# Changes to an antibody Fv modelled against a bacterial NifU domain protein

The target was a bacterial protein containing a NifU C-terminal domain, a family associated with iron-sulfur cluster assembly in the NIF system. Its binding site was mostly helical, and combined acidic side chains and histidines with a leucine-rich patch.

Target sequence: MYEEIEAVLDEHVRPLLRTHGGDMEIVEVKDGVVRFKLKGKCAGCPAADLTTEELIQTTLMEHLPQIKQAILVQDISDELLNEARTILKMLHGG

Starting Fv: VH: QVQLVQSGAEVKKPGASVKVSCKASGYTFTRSDIHWVRQAPGQGLEWMGRIFPLNSVTKYAPRLQDRVTMTRDTSTSTVYMELSSLRSEDTAVYYCARPGNSSPDIAYWGQGTTVTVSS VL: DVVMTQSPLSLPVTLGQPASISCKSSQSLVIFFGGSLLNWFQQRPGQSPRRLIYETSKRSSGVPDRFSGSGSGTDFTLKISRVEAEDVGVYYCMQSLKSPYTFGQGTRLEIK

Modelled complex:
Amino acid sequence: MYEEIEAVLDEHVRPLLRTHGGDMEIVEVKDGVVRFKLKGKCAGCPAADLTTEELIQTTLMEHLPQIKQAILVQDISDELLNEARTILKMLHGG
Amino acid sequence: QVQLVQSGAEVKKPGASVKVSCKASGYTFTRSDIHWVRQAPGQGLEWMGRIFPLNSVTKYAPRLQDRVTMTRDTSTSTVYMELSSLRSEDTAVYYCARPGNSSPDIAYWGQGTTVTVSS
Amino acid sequence: DVVMTQSPLSLPVTLGQPASISCKSSQSLVIFFGGSLLNWFQQRPGQSPRRLIYETSKRSSGVPDRFSGSGSGTDFTLKISRVEAEDVGVYYCMQSLKSPYTFGQGTRLEIK
């Protein structure tokens, strides 16, 4: 499962993302659902991220019949929370 | 380097079938799609479909999907395109081709196989 | 199907002069941040097609820099800054965003 998904991504998705300063990684594959994160320039822009999610899903489903869905996982709120925790530690000495 | 070498010219009668082969070399055969594109004499290019050799999954042009079948043999790194119920309009040069390394497209072309359908 | 329309269909050009070919798609070809999946091919007499340009403006390896592509969305242009004798042939645009992949009708470039 992972090997086939990585092959499709490496041949049909990642080169295009890298040409535009981005990349992606698989977070989880379960029950035909691929969860992934966008990296680089592709991360953090909701409209572009949704368009990219659609492309990745279509590409995967057209090449791998067992894939039912691809879902973009974006942890912006977790990243902001971790930054806030870091700032609070610095402000309180620890 | 990437090479796609096709089988030789074919002459067929209407109603017959033709099977053209495309042998790939210079890359990992199972990792890239192989497309088929045809060109009637004096005409433009028509995409016929593609096969993903890793798992044999195909996508065919709707106009041809009733008559075209694409298969592959991983042991020989060869893709086949079969077109059935041939008509004179199917007279064309048939090309196999592979995407480039950077985006969805068609970049590496075989030498072409002439198929002539005549009564 | 995405319809690709080229103009002109016949293009006589004097050696050393520029040439320009237009390609229009019936649907937007935009992907990410303004990139478009529009490709250009050259077919010399008696030969297989050769990719010149991919993703609107990116030249294939070995393609002279007198060839350039531009455009976005639905309107695209291939330019040859100075036509040489070896440029004689038919030029096709192709969209690779949606199945079936579709080609323009072709533009025959001739030296007059």

All structures and binding effects described here were predicted by computation, and none was measured in a laboratory. Binder residues carry H: for the heavy chain or L: for the light chain, and residues without a prefix belong to the target. Numbering runs sequentially along each chain and follows no antibody scheme.

In the starting model, CDR-H1 lay along target A7 to H12, and CDR-H2 met E4, V8, E62, H63 and P65. The light chain covered L16, L17, H20, C42 and L55. Each variant was built on and compared with the reference, meaning the best design up to that point.

## 1. H:K59R

With H:K59R in place, the binder was predicted to grip the target about as tightly as the starting design did. The CDR-H2 lysine had only grazed E62, whereas arginine lay against it and formed a salt bridge. Elsewhere, L:F32 gained contact with A48, but H:S32 lost its hydrogen bond to E11. The gains and the loss may have cancelled, and the starting design remained the reference.

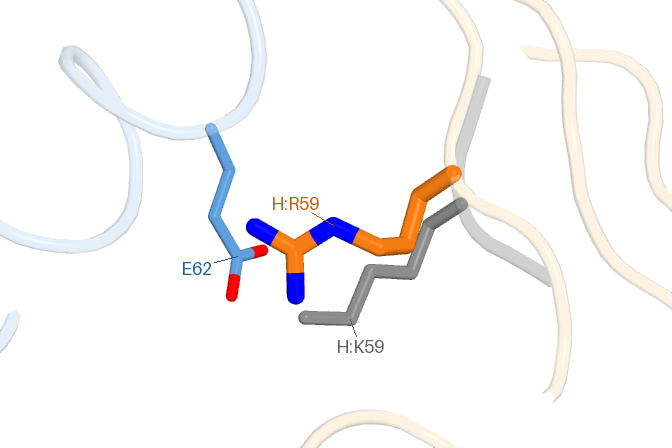
H:K59R beside target E62, with the old side chain in gray, the new one in orange and the target residue in blue. Each close-up shows one of several predicted models, with close polar atoms joined by dashes; only those that persist from model to model count as bonds in the text.

## 2. H:N55E

Bearing H:N55E, the binder was predicted to bind far less strongly. The asparagine, in CDR-H2, had made a hydrogen bond to the backbone of H63. The variant could not be placed reliably on the target, so its contacts were unknown. A longer, negative side chain with no hydrogen to donate was plausibly a poor partner for that backbone. Asparagine was kept.

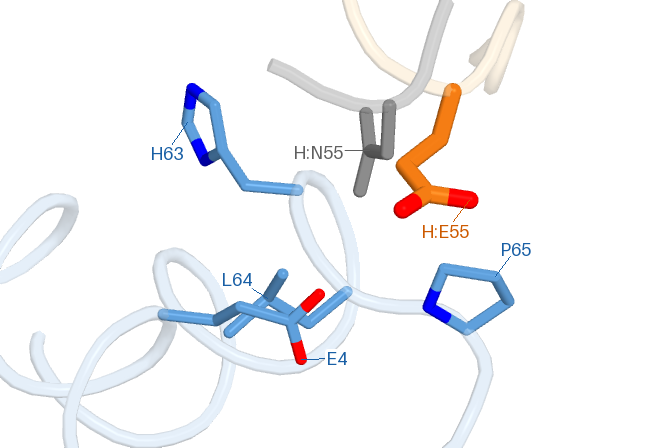
H:N55E with target E4, H63, L64 and P65.

## 3. L:G35Y

Variant L:G35Y was predicted to be affinity-preserving. Glycine in CDR-L1 had scarcely reached H20, while tyrosine packed against it and hydrogen-bonded to it. H:P104 also settled onto L16. However, the hydrogen bonds from H:R50 to the E62 backbone and from L:E55 to H20 disappeared, suggesting a roughly even trade. The change was not carried forward.

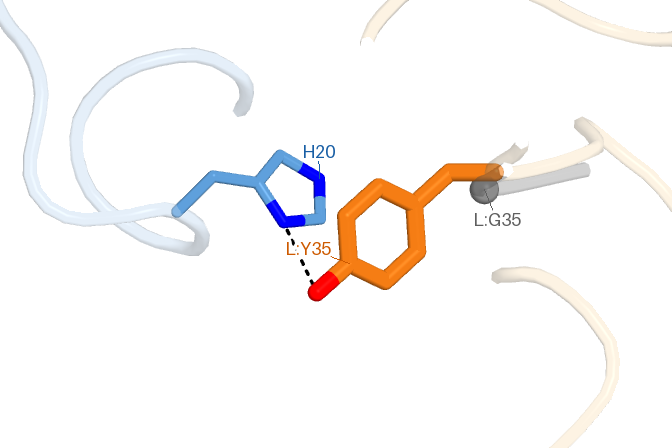
L:G35Y beside target H20.

## 4. H:D105Q

The H:D105Q variant gained predicted affinity. The CDR-H3 aspartate had made no lasting contact with the target, and glutamine only brushed L16. The clearer differences lay elsewhere: H:P104 now packed against H12 and L16, and H:D33 hydrogen-bonded to H12. The benefit therefore seemed indirect, perhaps because removing the charge let the loop sit more snugly. This variant became the reference.

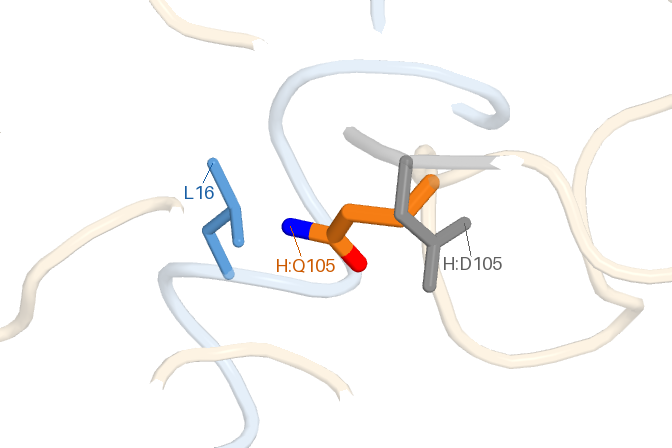
H:D105Q beside target L16.

## 5. H:N55D

The H:N55D substitution greatly reduced computed affinity. Where asparagine had bonded to the H63 backbone, aspartate gave no dependable model of the complex. The two are nearly identical in size, so extra length could not explain this result. Loss of the amide's hydrogen-bond donor fitted both acidic replacements, although their charge may also have mattered. The change was dropped.

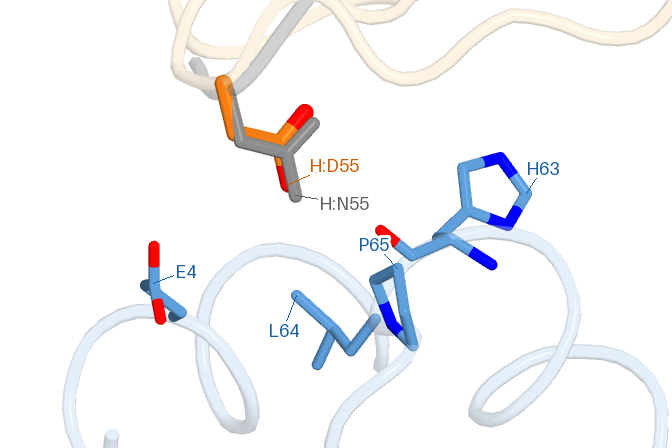
H:N55D, laid onto the reference pose, with target E4, H63, L64 and P65.

## 6. H:N55L

Once H:N55L was made, the binder was expected to grip the target far more loosely than the reference did. Again no trustworthy bound arrangement emerged. Leucine is uncharged, so negative charge could not account for all the results here. Glutamate, aspartate and leucine all lack a side-chain donor, which pointed to the bond with the H63 backbone as the likely requirement. The reference stood.

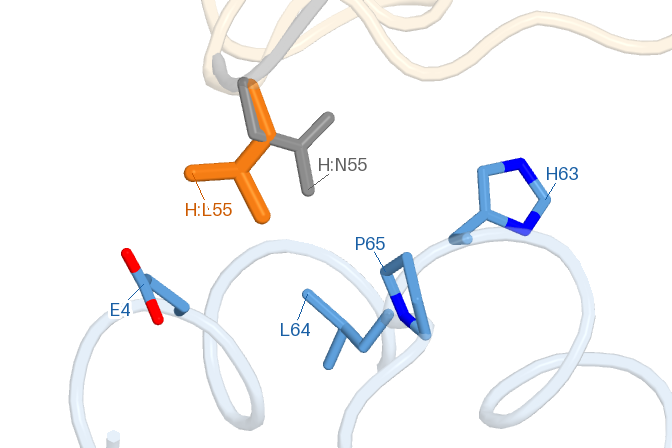
H:N55L with target E4, H63, L64 and P65.

## 7. H:P104Q

Carrying H:P104Q, the binder was modelled as binding less strongly. Proline in CDR-H3 had rested against H12 and L16, whereas glutamine made only glancing contact with those residues and with L55 and T59. A compact, nonpolar ring that also stiffens the loop probably suited this surface better than a flexible polar chain. Proline was retained.

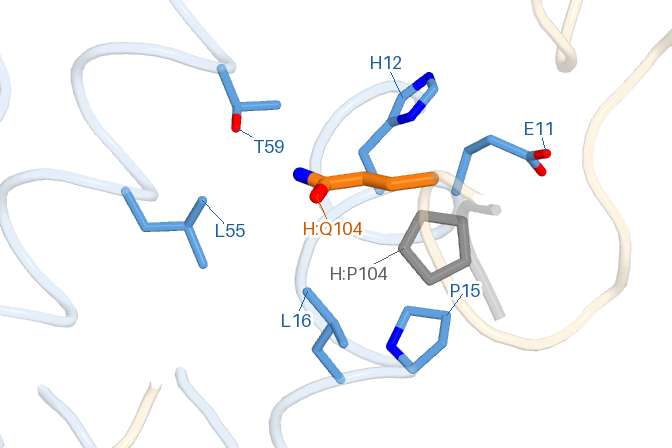
H:P104Q with target E11, H12, P15, L16, L55 and T59.

## 8. H:L54I

Variant H:L54I was computed to be affinity-enhancing. Both leucine and isoleucine at this CDR-H2 position packed against E4, so the contacts did not explain the gain. Isoleucine branches closer to the backbone and might have altered the local fit. The new reference carried H:L54I together with H:D105Q.

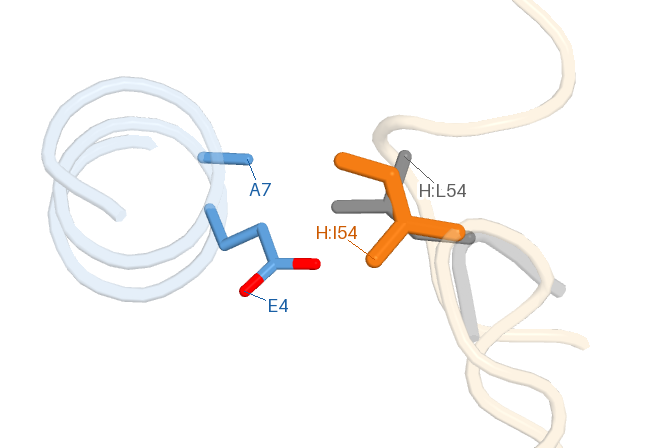
H:L54I beside target E4 and A7.

## 9. H:R50K

The H:R50K variant suffered a large loss of predicted affinity. Arginine in CDR-H2 had hydrogen-bonded to the E62 backbone and lain against H63. Lysine gave up both interactions for packing and a salt bridge with E62. In CDR-H1, H:R31 left A7, and H:D33 lost its backbone hydrogen bond to E11, though it was also relieved of that residue's nearby negative charge. Positive charge alone apparently could not replace arginine's broad, flat guanidinium group. The change was rejected.

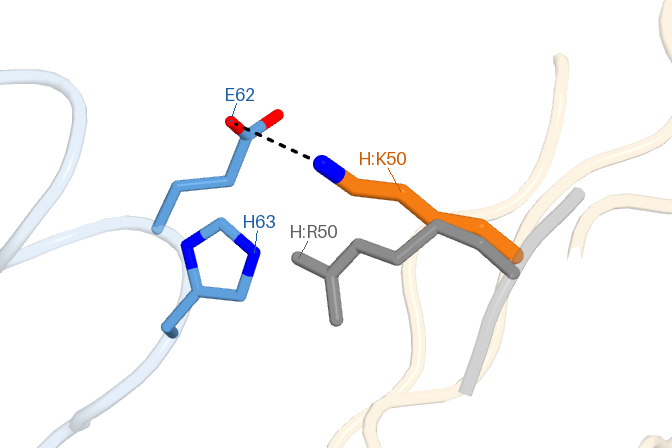
H:R50K beside target E62 and H63.

## 10. H:S102A

The H:S102A substitution was about neutral for predicted affinity. Serine and alanine at this CDR-H3 position each just skimmed P15, so the hydroxyl seemed to contribute little. The reference kept serine.

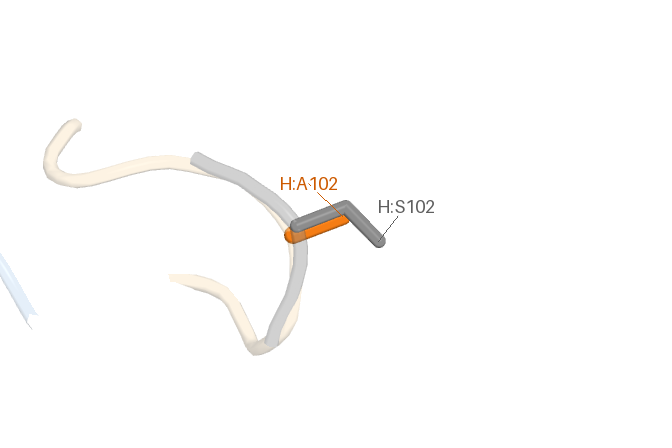
H:S102A, with no target residue close enough to be drawn.

## 11. H:R31S

After H:R31S, the binder was predicted to hold the target much more loosely than the reference did. The CDR-H1 arginine had packed against A7 and formed a salt bridge with D10. Serine made only faint contact with A7 and E11, presumably lacking both the reach and the charge to engage this acidic stretch of helix. Arginine stayed.

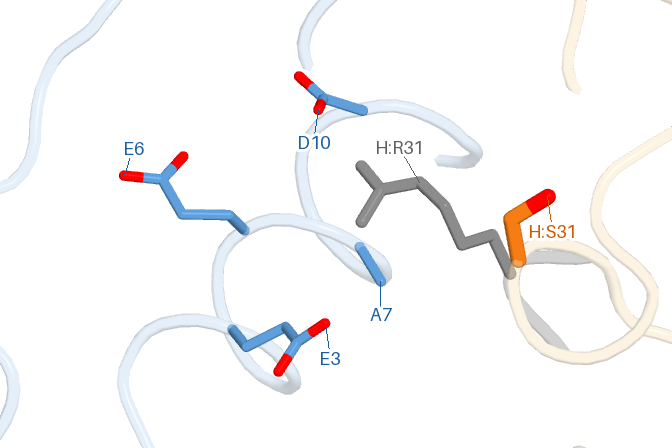
H:R31S with target E3, E6, A7 and D10.

## 12. H:F52Y

Bearing H:F52Y, the binder was expected to bind far less strongly. This CDR-H2 ring still packed against V8 and H63, but the surrounding contacts shifted. H:D33 gained packing with H63, H:R50 a salt bridge with E62, and H:K59 packing with E62. Meanwhile H:R31 lost its hold on A7 and D10, and H:D33 its backbone hydrogen bond to E11. Making room for the hydroxyl may have drawn CDR-H1 away from that helix. Phenylalanine was kept.

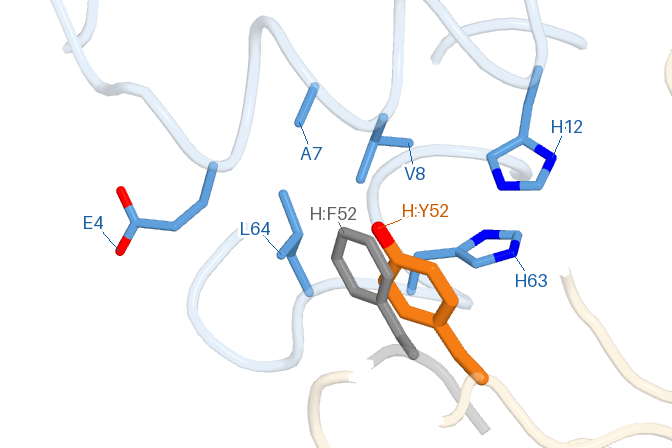
H:F52Y with target E4, A7, V8, H12, H63 and L64.

## 13. L:G35L

Variant L:G35L was predicted to be affinity-enhancing. Where glycine had hardly met H20, leucine packed against both L16 and H20. In CDR-L2, L:E55 gained contact with L16, and both L:E55 and L:K58 formed hydrogen bonds to T19. Tyrosine, tried on an earlier reference, had engaged H20 without packing against L16, so nonpolar contact with the leucine patch may have mattered more than bulk. The change joined H:L54I and H:D105Q in the reference.

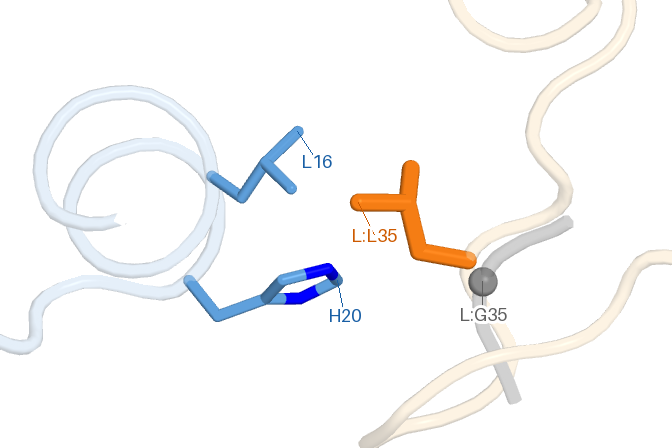
L:G35L beside target L16 and H20.

## 14. H:R50L

The H:R50L variant lost computed affinity. Leucine kept no stable contact with the target, forfeiting arginine's bond to the E62 backbone and its packing against H63. As with lysine, those missing interactions were a likely cause. The predicted penalty was milder than lysine's, although the two were judged against different references. Arginine was retained.

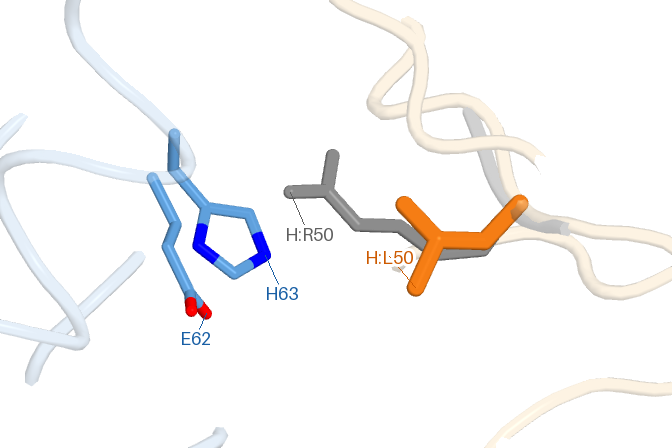
H:R50L beside target E62 and H63.

## 15. H:F52Q

The H:F52Q substitution sharply reduced predicted affinity. It removed the ring that had sat against V8 and H63, and the resulting complex was too uncertain for contacts to be read. Together with the tyrosine result, this suggested a spot that suited a nonpolar ring and tolerated polar groups poorly. The change was discarded.

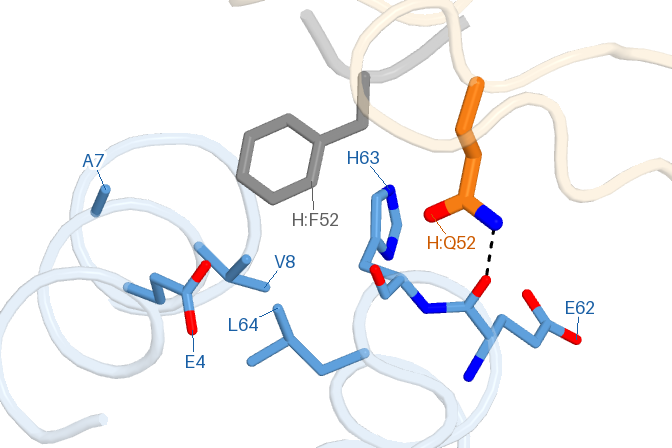
H:F52Q with target E4, A7, V8, E62, H63 and L64.

## 16. H:S102L

Once H:S102L was made, the binder was predicted to grip about as tightly as the reference did. Despite its size, leucine only grazed P15, as serine and alanine had. The position probably lay at the edge of the interface, and the reference was left unchanged.

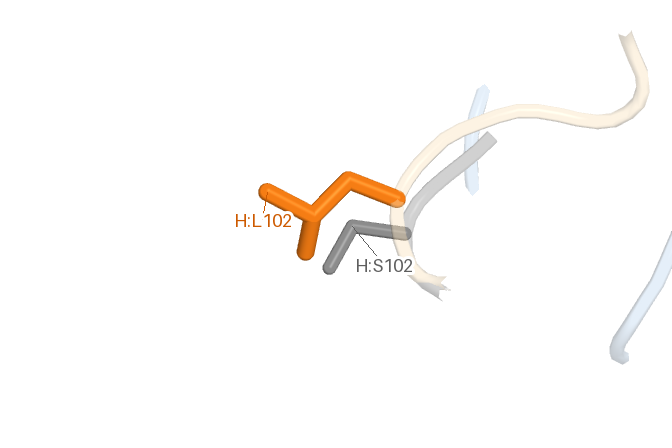
H:S102L, with no target residue near enough to be drawn.

## The final design and what the target favored

The best design carried H:L54I, H:D105Q and L:G35L. It was predicted to bind far better than the starting Fv, and its interface was modelled with confidence.

Final Fv: VH: QVQLVQSGAEVKKPGASVKVSCKASGYTFTRSDIHWVRQAPGQGLEWMGRIFPINSVTKYAPRLQDRVTMTRDTSTSTVYMELSSLRSEDTAVYYCARPGNSSPQIAYWGQGTTVTVSS VL: DVVMTQSPLSLPVTLGQPASISCKSSQSLVIFFGLSLLNWFQQRPGQSPRRLIYETSKRSSGVPDRFSGSGSGTDFTLKISRVEAEDVGVYYCMQSLKSPYTFGQGTRLEIK

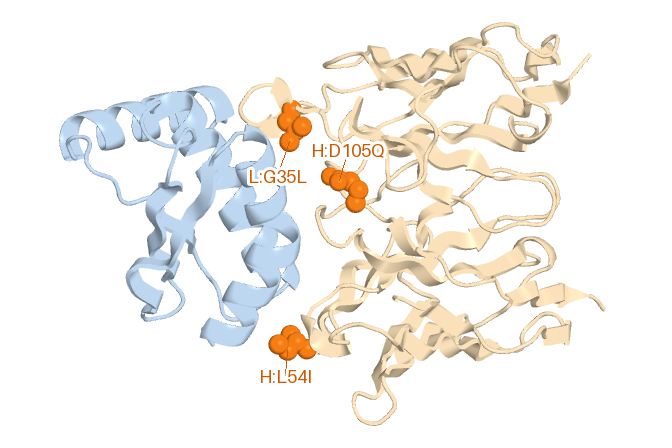
The whole final complex, with the target in pale blue, the binder in pale orange and the side chains from H:L54I, H:D105Q and L:G35L as orange spheres.

The predictions favored specific side chains in CDR-H1 and CDR-H2: arginine at H:31 to reach D10, arginine at H:50 for the E62 backbone and H63, phenylalanine at H:52 against V8 and H63, and asparagine at H:55 for the H63 backbone. Isoleucine was preferred to leucine at H:54, for reasons the contacts left open. H:S32 and H:D33 supplied hydrogen bonds around E11, H12 and H63, but were never varied.

Around L16, the models favored nonpolar packing from proline at H:104 and leucine at L:35, with neutral glutamine preferred to aspartate at H:105. The rings of L:F32 and L:F33 extended this cover, while L:E55 and L:K58 hydrogen-bonded to T19, though none of these was tested by substitution.

The predictions argued against shortening either key arginine, adding polarity at H:52 or H:104, and removing the amide at H:55. Even the conservative H:R50K, H:F52Y and H:N55D carried large computed penalties. Changes at H:102 made little difference, as did the new contacts from H:K59R and L:G35Y, which came with the loss of existing hydrogen bonds.